Scientist: The target is a polyketide cyclase from Halodesulfurarchaeum: MATVTATRTIAASPDAVRSLIHADVPAFIRASGFDAVTVEGEAYTVSRTIGVATLELTLTRIESEHVLEFEQTEGIFEDMWTCYRVQSAPEGAELVATTEFTLGGVLGPVLDNSLIKTQRTGEFTDQFDYVERELT

The starting nanobody is: DVQLVESGGGLVQAGGSLGLSCAASGTLSNFVAMGWYRQAPGKQREMVATSPKGRPPIYADSAKGRFTISRDNAKNTVYLQMNSLKPEDTAVYYCNYIDLISSFFVVDYWGQGTQVTVSS

Co-folded model of the target and the binder:
Amino acid sequence: MATVTATRTIAASPDAVRSLIHADVPAFIRASGFDAVTVEGEAYTVSRTIGVATLELTLTRIESEHVLEFEQTEGIFEDMWTCYRVQSAPEGAELVATTEFTLGGVLGPVLDNSLIKTQRTGEFTDQFDYVERELT
Amino acid sequence: DVQLVESGGGLVQAGGSLGLSCAASGTLSNFVAMGWYRQAPGKQREMVATSPKGRPPIYADSAKGRFTISRDNAKNTVYLQMNSLKPEDTAVYYCNYIDLISSFFVVDYWGQGTQVTVSS
């Protein structure tokens, strides 16, 4: 199992950050680099178009004491879990994003944990940029 | 898009050798692996050898000791040296390129395939 965490200080209160994300969870998820996000209950179907092909998978939102938690229902990971937390900071809020994952299946032997960590960090950065743009 | 250009297939007698090559070009994002798969008539496509970025090659049991995969990263080219060929190696051989476009999605690109026929 591998873990990647990214953190950003946002010049807004923890409650403002939480409220923004909850007001439009699909927009927050889409900010990580998806072309579309559709929601049906707890199922978030995310997609990306490459050329003429559209790739889709489903993330399942789970009950959370934090801002937001998801697990992968389908995809390239054996296991994958993502959590977004917000904490108080002297100058506002600290938004923390964590993914835990296990590479498995036919792609497990060929995928590099470091490559996945790099990709997730960039995706978290884009989500943090979205939050900052909307609140400041 | 990624384009794959394969070469090296043909007809060879049992015990013989062939070298395959495949060059990738186009929009190459986050390269994950290049490799070779094969499909004999009436069978499912199967992995023969895979060259992951930054890790040792992976071989199917049927290829170990006889086939060698290598890769030239500067040319984005993967090679398969096939020695001690057997009639059961007869198949269409496909080049595969795996690209990671996000932490959630990979894309497989495939060549058109090259026929390898091993006669008794």

With each chain numbered sequentially, how does the binder sit?

Colleague: Every structure and outcome here is computed, not measured. The binder's CDR3 lays F104 and F105 against a hydrophobic patch around the target's F34 and L57, while its S103 hydrogen-bonds to the target's E123. CDR1 and CDR2 meet the target's P109 to L111. Each trial alters the template, the best design so far.

Scientist: The first trial swaps S to Y at position 29 and F to V at 31, CDR1 residues without steady target contacts. What does that do to predicted binding?

Colleague: It becomes stronger, and both swaps enter the template. Y29 rests against the target's I50 while V31 makes no lasting contact, so the ring may supply the gain, though neither swap is isolated.

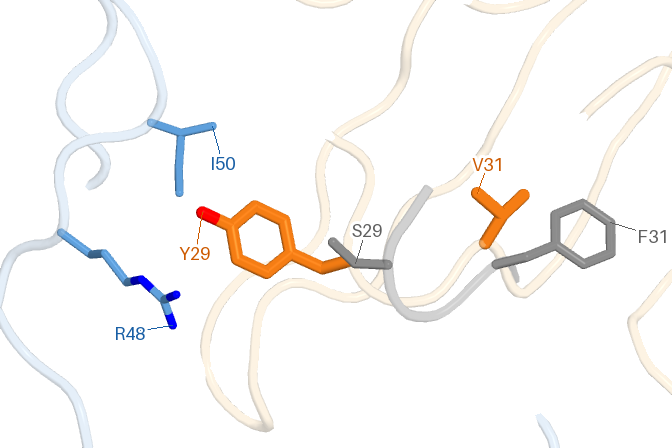
S to Y at 29 and F to V at 31, with old side chains gray, new ones orange and the target's R48 and I50 blue. Throughout, dashed lines are the polar contacts of just the one model drawn; some don't hold up in repeat predictions, and the text doesn't count them.

Scientist: Next come Y to G at 29, removing that ring, and S to K at 103, whose serine bonds to the target's E123 and R120 backbone. Does the variant retain less predicted affinity?

Colleague: Yes, far less, with no reliable placement on the target. Lysine could complement E123's charge, but may be too long here.

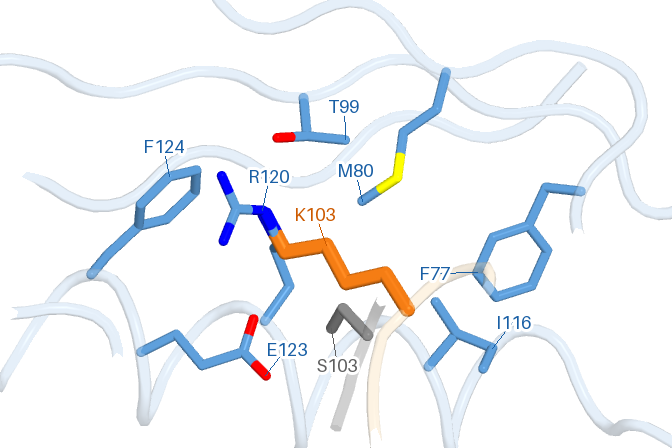
S to K at 103, overlaid on the template's pose near the target's R120 and E123.

Scientist: Take S to R at 103 with F to W at 104. The serine holds the target's E123, and the phenylalanine contacts its F34, L57, L59, M80 and R120. Is this a stronger predicted binder?

Colleague: No, much weaker, and its position is uncertain. Both residues grow, perhaps overfilling a snug site.

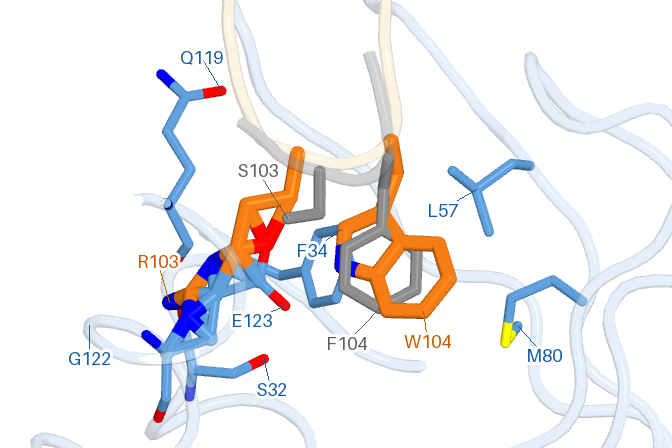
S to R at 103 and F to W at 104, near the target's F34, M80 and E123.

Scientist: Consider Y to K at 29, which touches the target's I50, and R to K at 55 in CDR2, which bonds to the target's backbone at P109 and V110. Is affinity expected to rise or fall?

Colleague: Probably neither, so the template stays. K55 still bonds to target backbone, at P109 and L111. K29 sits near the target's like-charged R48, yet the pair shows no net cost.

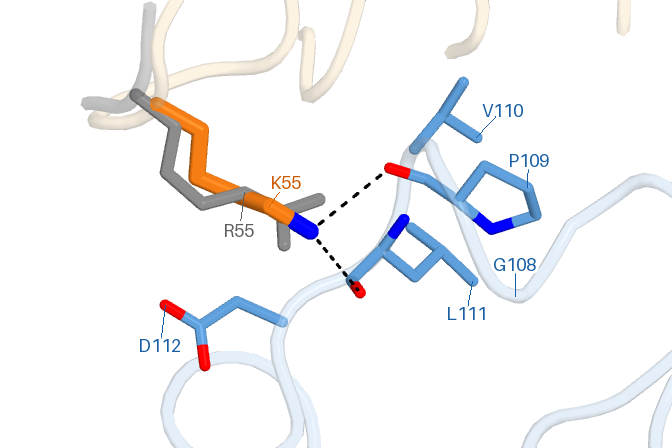
R to K at 55, beside the target's G108 to D112.

Scientist: What is the likely effect of S to Y at 103 and F to L at 104, replacing the partner of the target's E123 and the ring against its M80?

Colleague: A large predicted loss, with no dependable pose. Tyrosine may crowd the site, leucine may underfill it, or both.

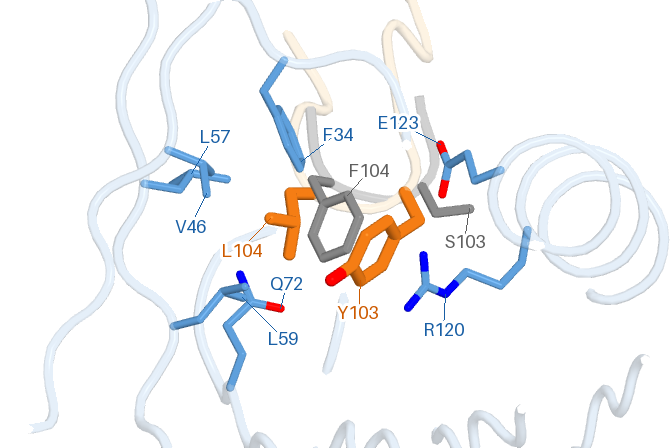
S to Y at 103 and F to L at 104, near the target's F34, L57 and E123.

Scientist: Try Y to D at 29, N to R at 30 and I to V at 98. The old residues respectively contact the target's I50, graze its L115 and lean on its L107. Does the modelled grip weaken or strengthen?

Colleague: It weakens, although D29 forms a salt bridge with the target's R48 and the binder's R55 gains one with D112. R30 and V98 only brush the target. The new charge pairs may not repay the lost hydrophobic packing.

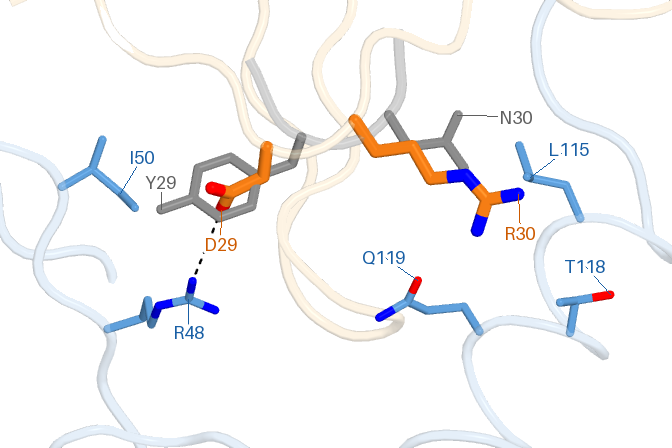
Y to D at 29 and N to R at 30, near the target's R48, I50 and Q119.

Scientist: N30 and I58 only skim the target's L115 and P109. What follows from N to A at 30 and I to F at 58?

Colleague: Predicted binding is essentially unchanged, so neither swap is kept. F58 settles against the target's P109 and A30 grazes its Q119, suggesting that contact at this rim adds little.

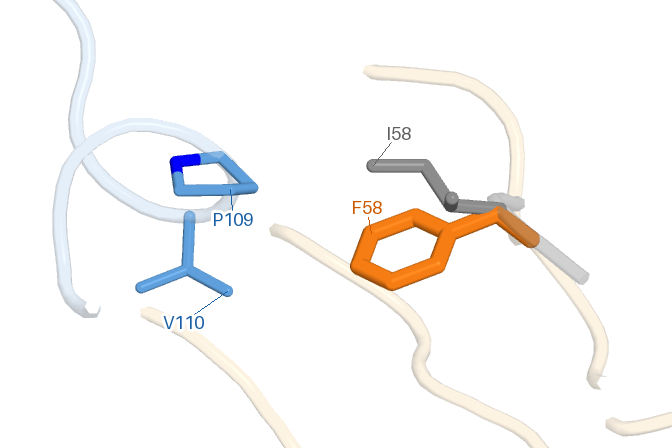
I to F at 58, beside the target's P109 and V110.

Scientist: Now S to D at 102 and Y to D at 109, both in CDR3. The serine lightly touches the target's R48, Q119 and E123, and the tyrosine its I50. Is less affinity predicted?

Colleague: Yes, much less, and no convincing pose emerges. Such light contacts explain little, though D102 might repel the target's E123, or the loop might change shape.

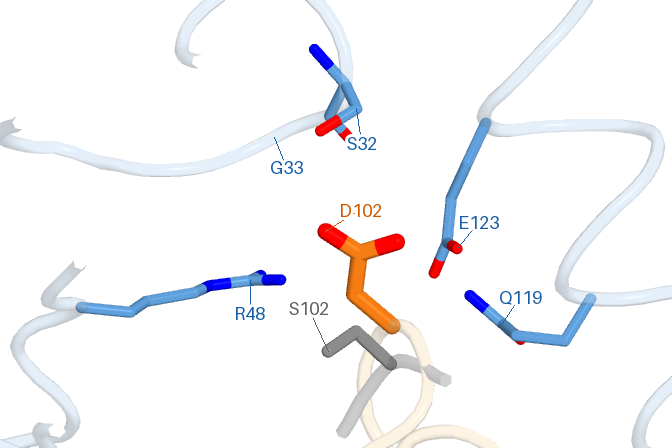
S to D at 102, overlaid on the template's pose near the target's R48, Q119 and E123.

Scientist: Take G to L at 54, which has no regular contact, with R to K at 55, on the target's P109 and V110. Is this predicted to bind more strongly?

Colleague: Yes, and both swaps join the template. L54 lies against the target's D112 and L115, and K55 bonds to its backbone at G108, P109 and L111. K55 brought no gain in its earlier pairing, so the leucine's added packing is plausible as the cause, but unproven.

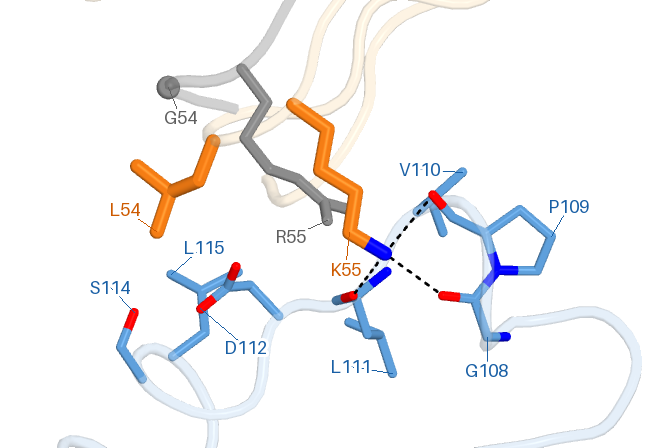
G to L at 54 and R to K at 55, along the target's G108 to L115.

Scientist: Assess S to L at 103, the partner of the target's E123, with V to L at 106, which contacts its I76 and L107.

Colleague: Expect a steep loss of affinity, with no trustworthy placement. Leucine lacks serine's hydrogen-bonding hydroxyl, and either enlarged side chain could crowd the loop.

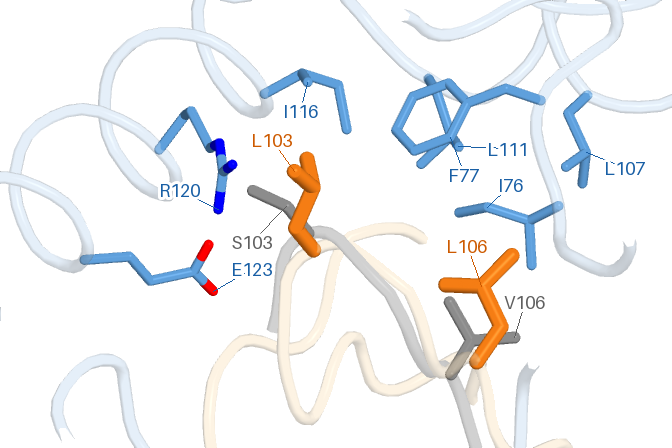
S to L at 103 and V to L at 106, near the target's I76, L107 and E123.

Scientist: What is likely with Y to N at 29, L to Y at 100 and F to G at 105? On the target, Y29 touches R48 and I50, L100 touches I116, and F105 spans F34, V46 to R48 and L55 to L57.

Colleague: A heavy predicted loss. Y100 reaches the target's L111, L115, I116 and Q119, but N29 loses contact and G105 scarcely meets L55 and I76. Emptying the space F105 filled is probably the main cost.

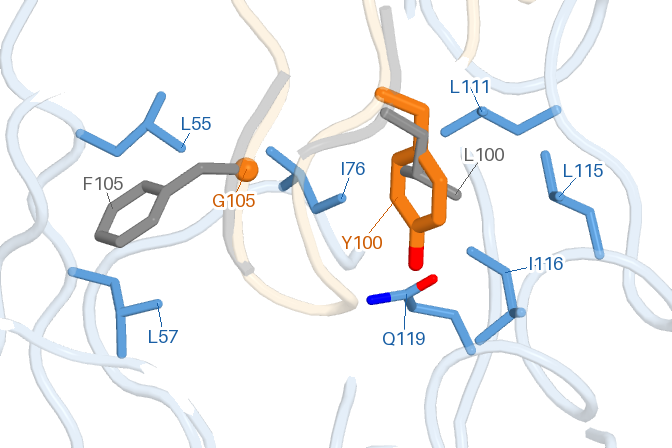
F to G at 105 and L to Y at 100, near the target's L55, L57 and I116.

Scientist: Try N to L at 30, I to V at 58 and V to L at 107, which graze the target's L115, P109 and L55 respectively. Does the modelled grip tighten or loosen?

Colleague: Neither, and the template stands. L30 packs against the target's L115 and the binder's L107 against I50 and L55, while V58 loses touch. More contact need not improve a prediction.

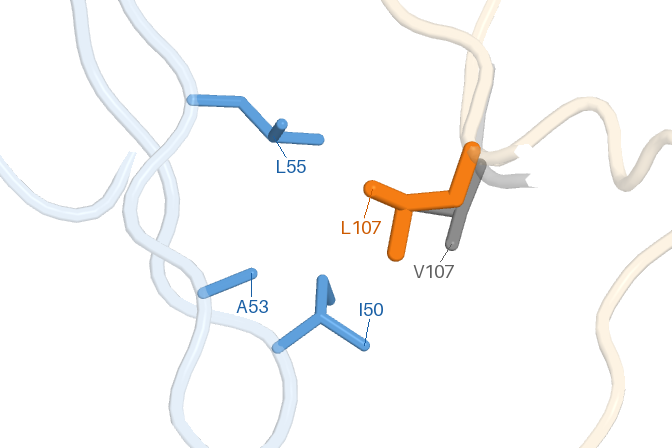
V to L at 107, beside the target's I50, A53 and L55.

Scientist: What comes of N to L at 30, K to L at 53 and I to L at 98? The first two brush the target's L115, and I98 rests on its L107.

Colleague: Predicted binding strengthens, and all three enter the template. L53 now packs against the target's L115, while L30 and L98 touch only lightly. Replacing a charge with a hydrophobic group beside that leucine may explain it, though the swaps aren't separated.

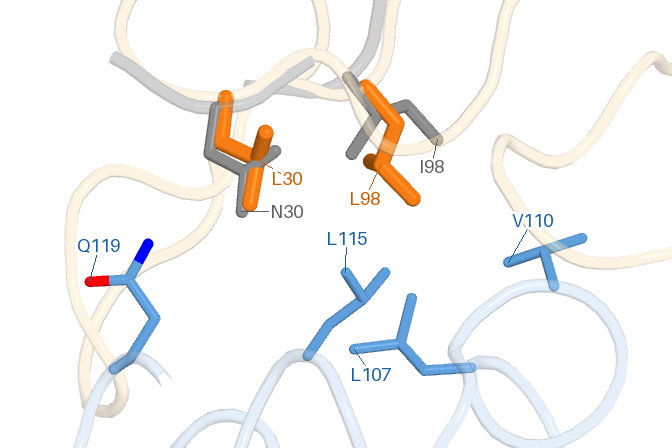
I to L at 98 and N to L at 30, near the target's L107, V110 and L115.

Scientist: Take Y to N at 29, on the target's I50, and L to I at 54, on its D112 and L115. Does less predicted affinity remain?

Colleague: Yes, less. I54 keeps both partners, whereas N29 leaves the target's I50 and just grazes Q119. The missing ring is the likelier cause, though isoleucine's shape could matter.

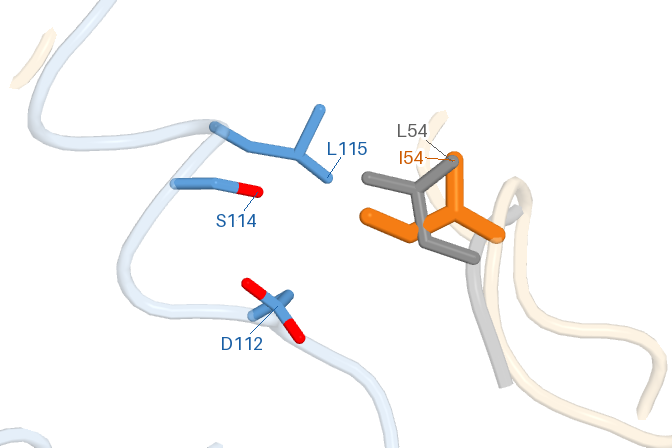
L to I at 54, beside the target's D112, S114 and L115.

Scientist: Consider P to L at 52, I to L at 58 and F to Y at 105. P52 contacts the target's V110, I58 skims its P109 and V110, and F105 fills the patch by its F34. Is stronger binding predicted?

Colleague: No, weaker. L52 keeps its partner, L58 loses contact, and Y105 retains most packing while bonding to the target's V46 backbone. The contacts don't clearly explain this; losing proline's rigidity or burying a hydroxyl might.

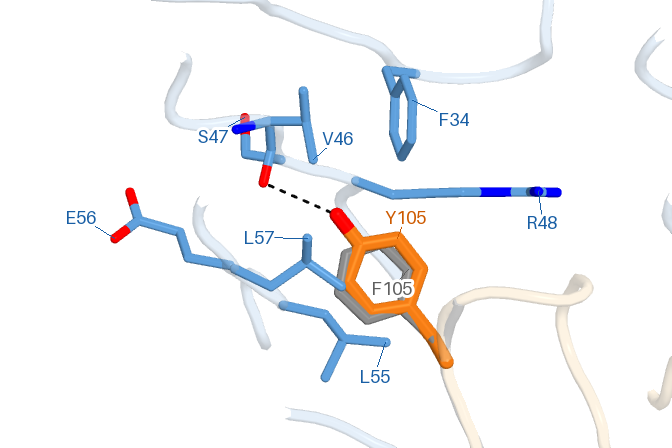
F to Y at 105, among the target's F34, V46 to R48 and L55 to L57.

Scientist: Which design is best overall?

Colleague: The template carrying Y29, L30, V31, L53, L54, K55 and L98. Its predicted binding is far better than the start's, with moderate confidence in the interface. Its sequence is: DVQLVESGGGLVQAGGSLGLSCAASGTLYLVVAMGWYRQAPGKQREMVATSPLLKPPIYADSAKGRFTISRDNAKNTVYLQMNSLKPEDTAVYYCNYLDLISSFFVVDYWGQGTQVTVSS

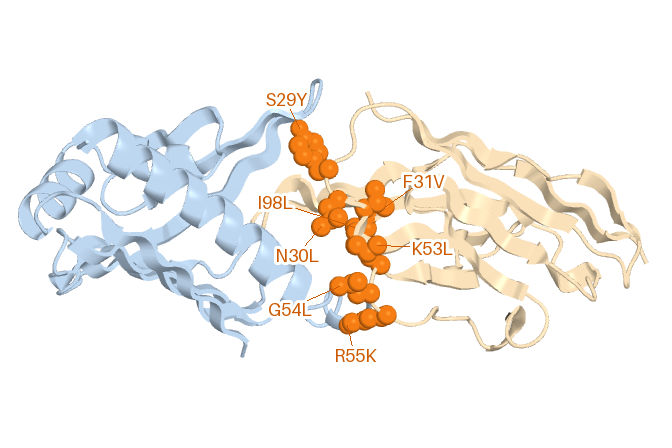
The final complex, with the target pale blue, the binder pale orange and changed side chains as orange spheres.

Scientist: So what does this target want from a binder?

Colleague: The predictions favor phenylalanines at binder positions 104 and 105 against the target's patch around F34 and L57, flanked by hydrophobic L100, I101 and V106. They favor a small hydrogen-bonding serine at 103 for the target's E123. Every larger replacement there fares far worse, though always alongside another swap.

Around that core, they favor tyrosine at 29 against the target's I50, leucines at 53 and 54 against its L115, and lysine or arginine at 55 bonding to its backbone near P109. They argue against resizing 103 to 106, placing aspartates at 102 and 109 together, or trading hydrophobic packing for salt bridges.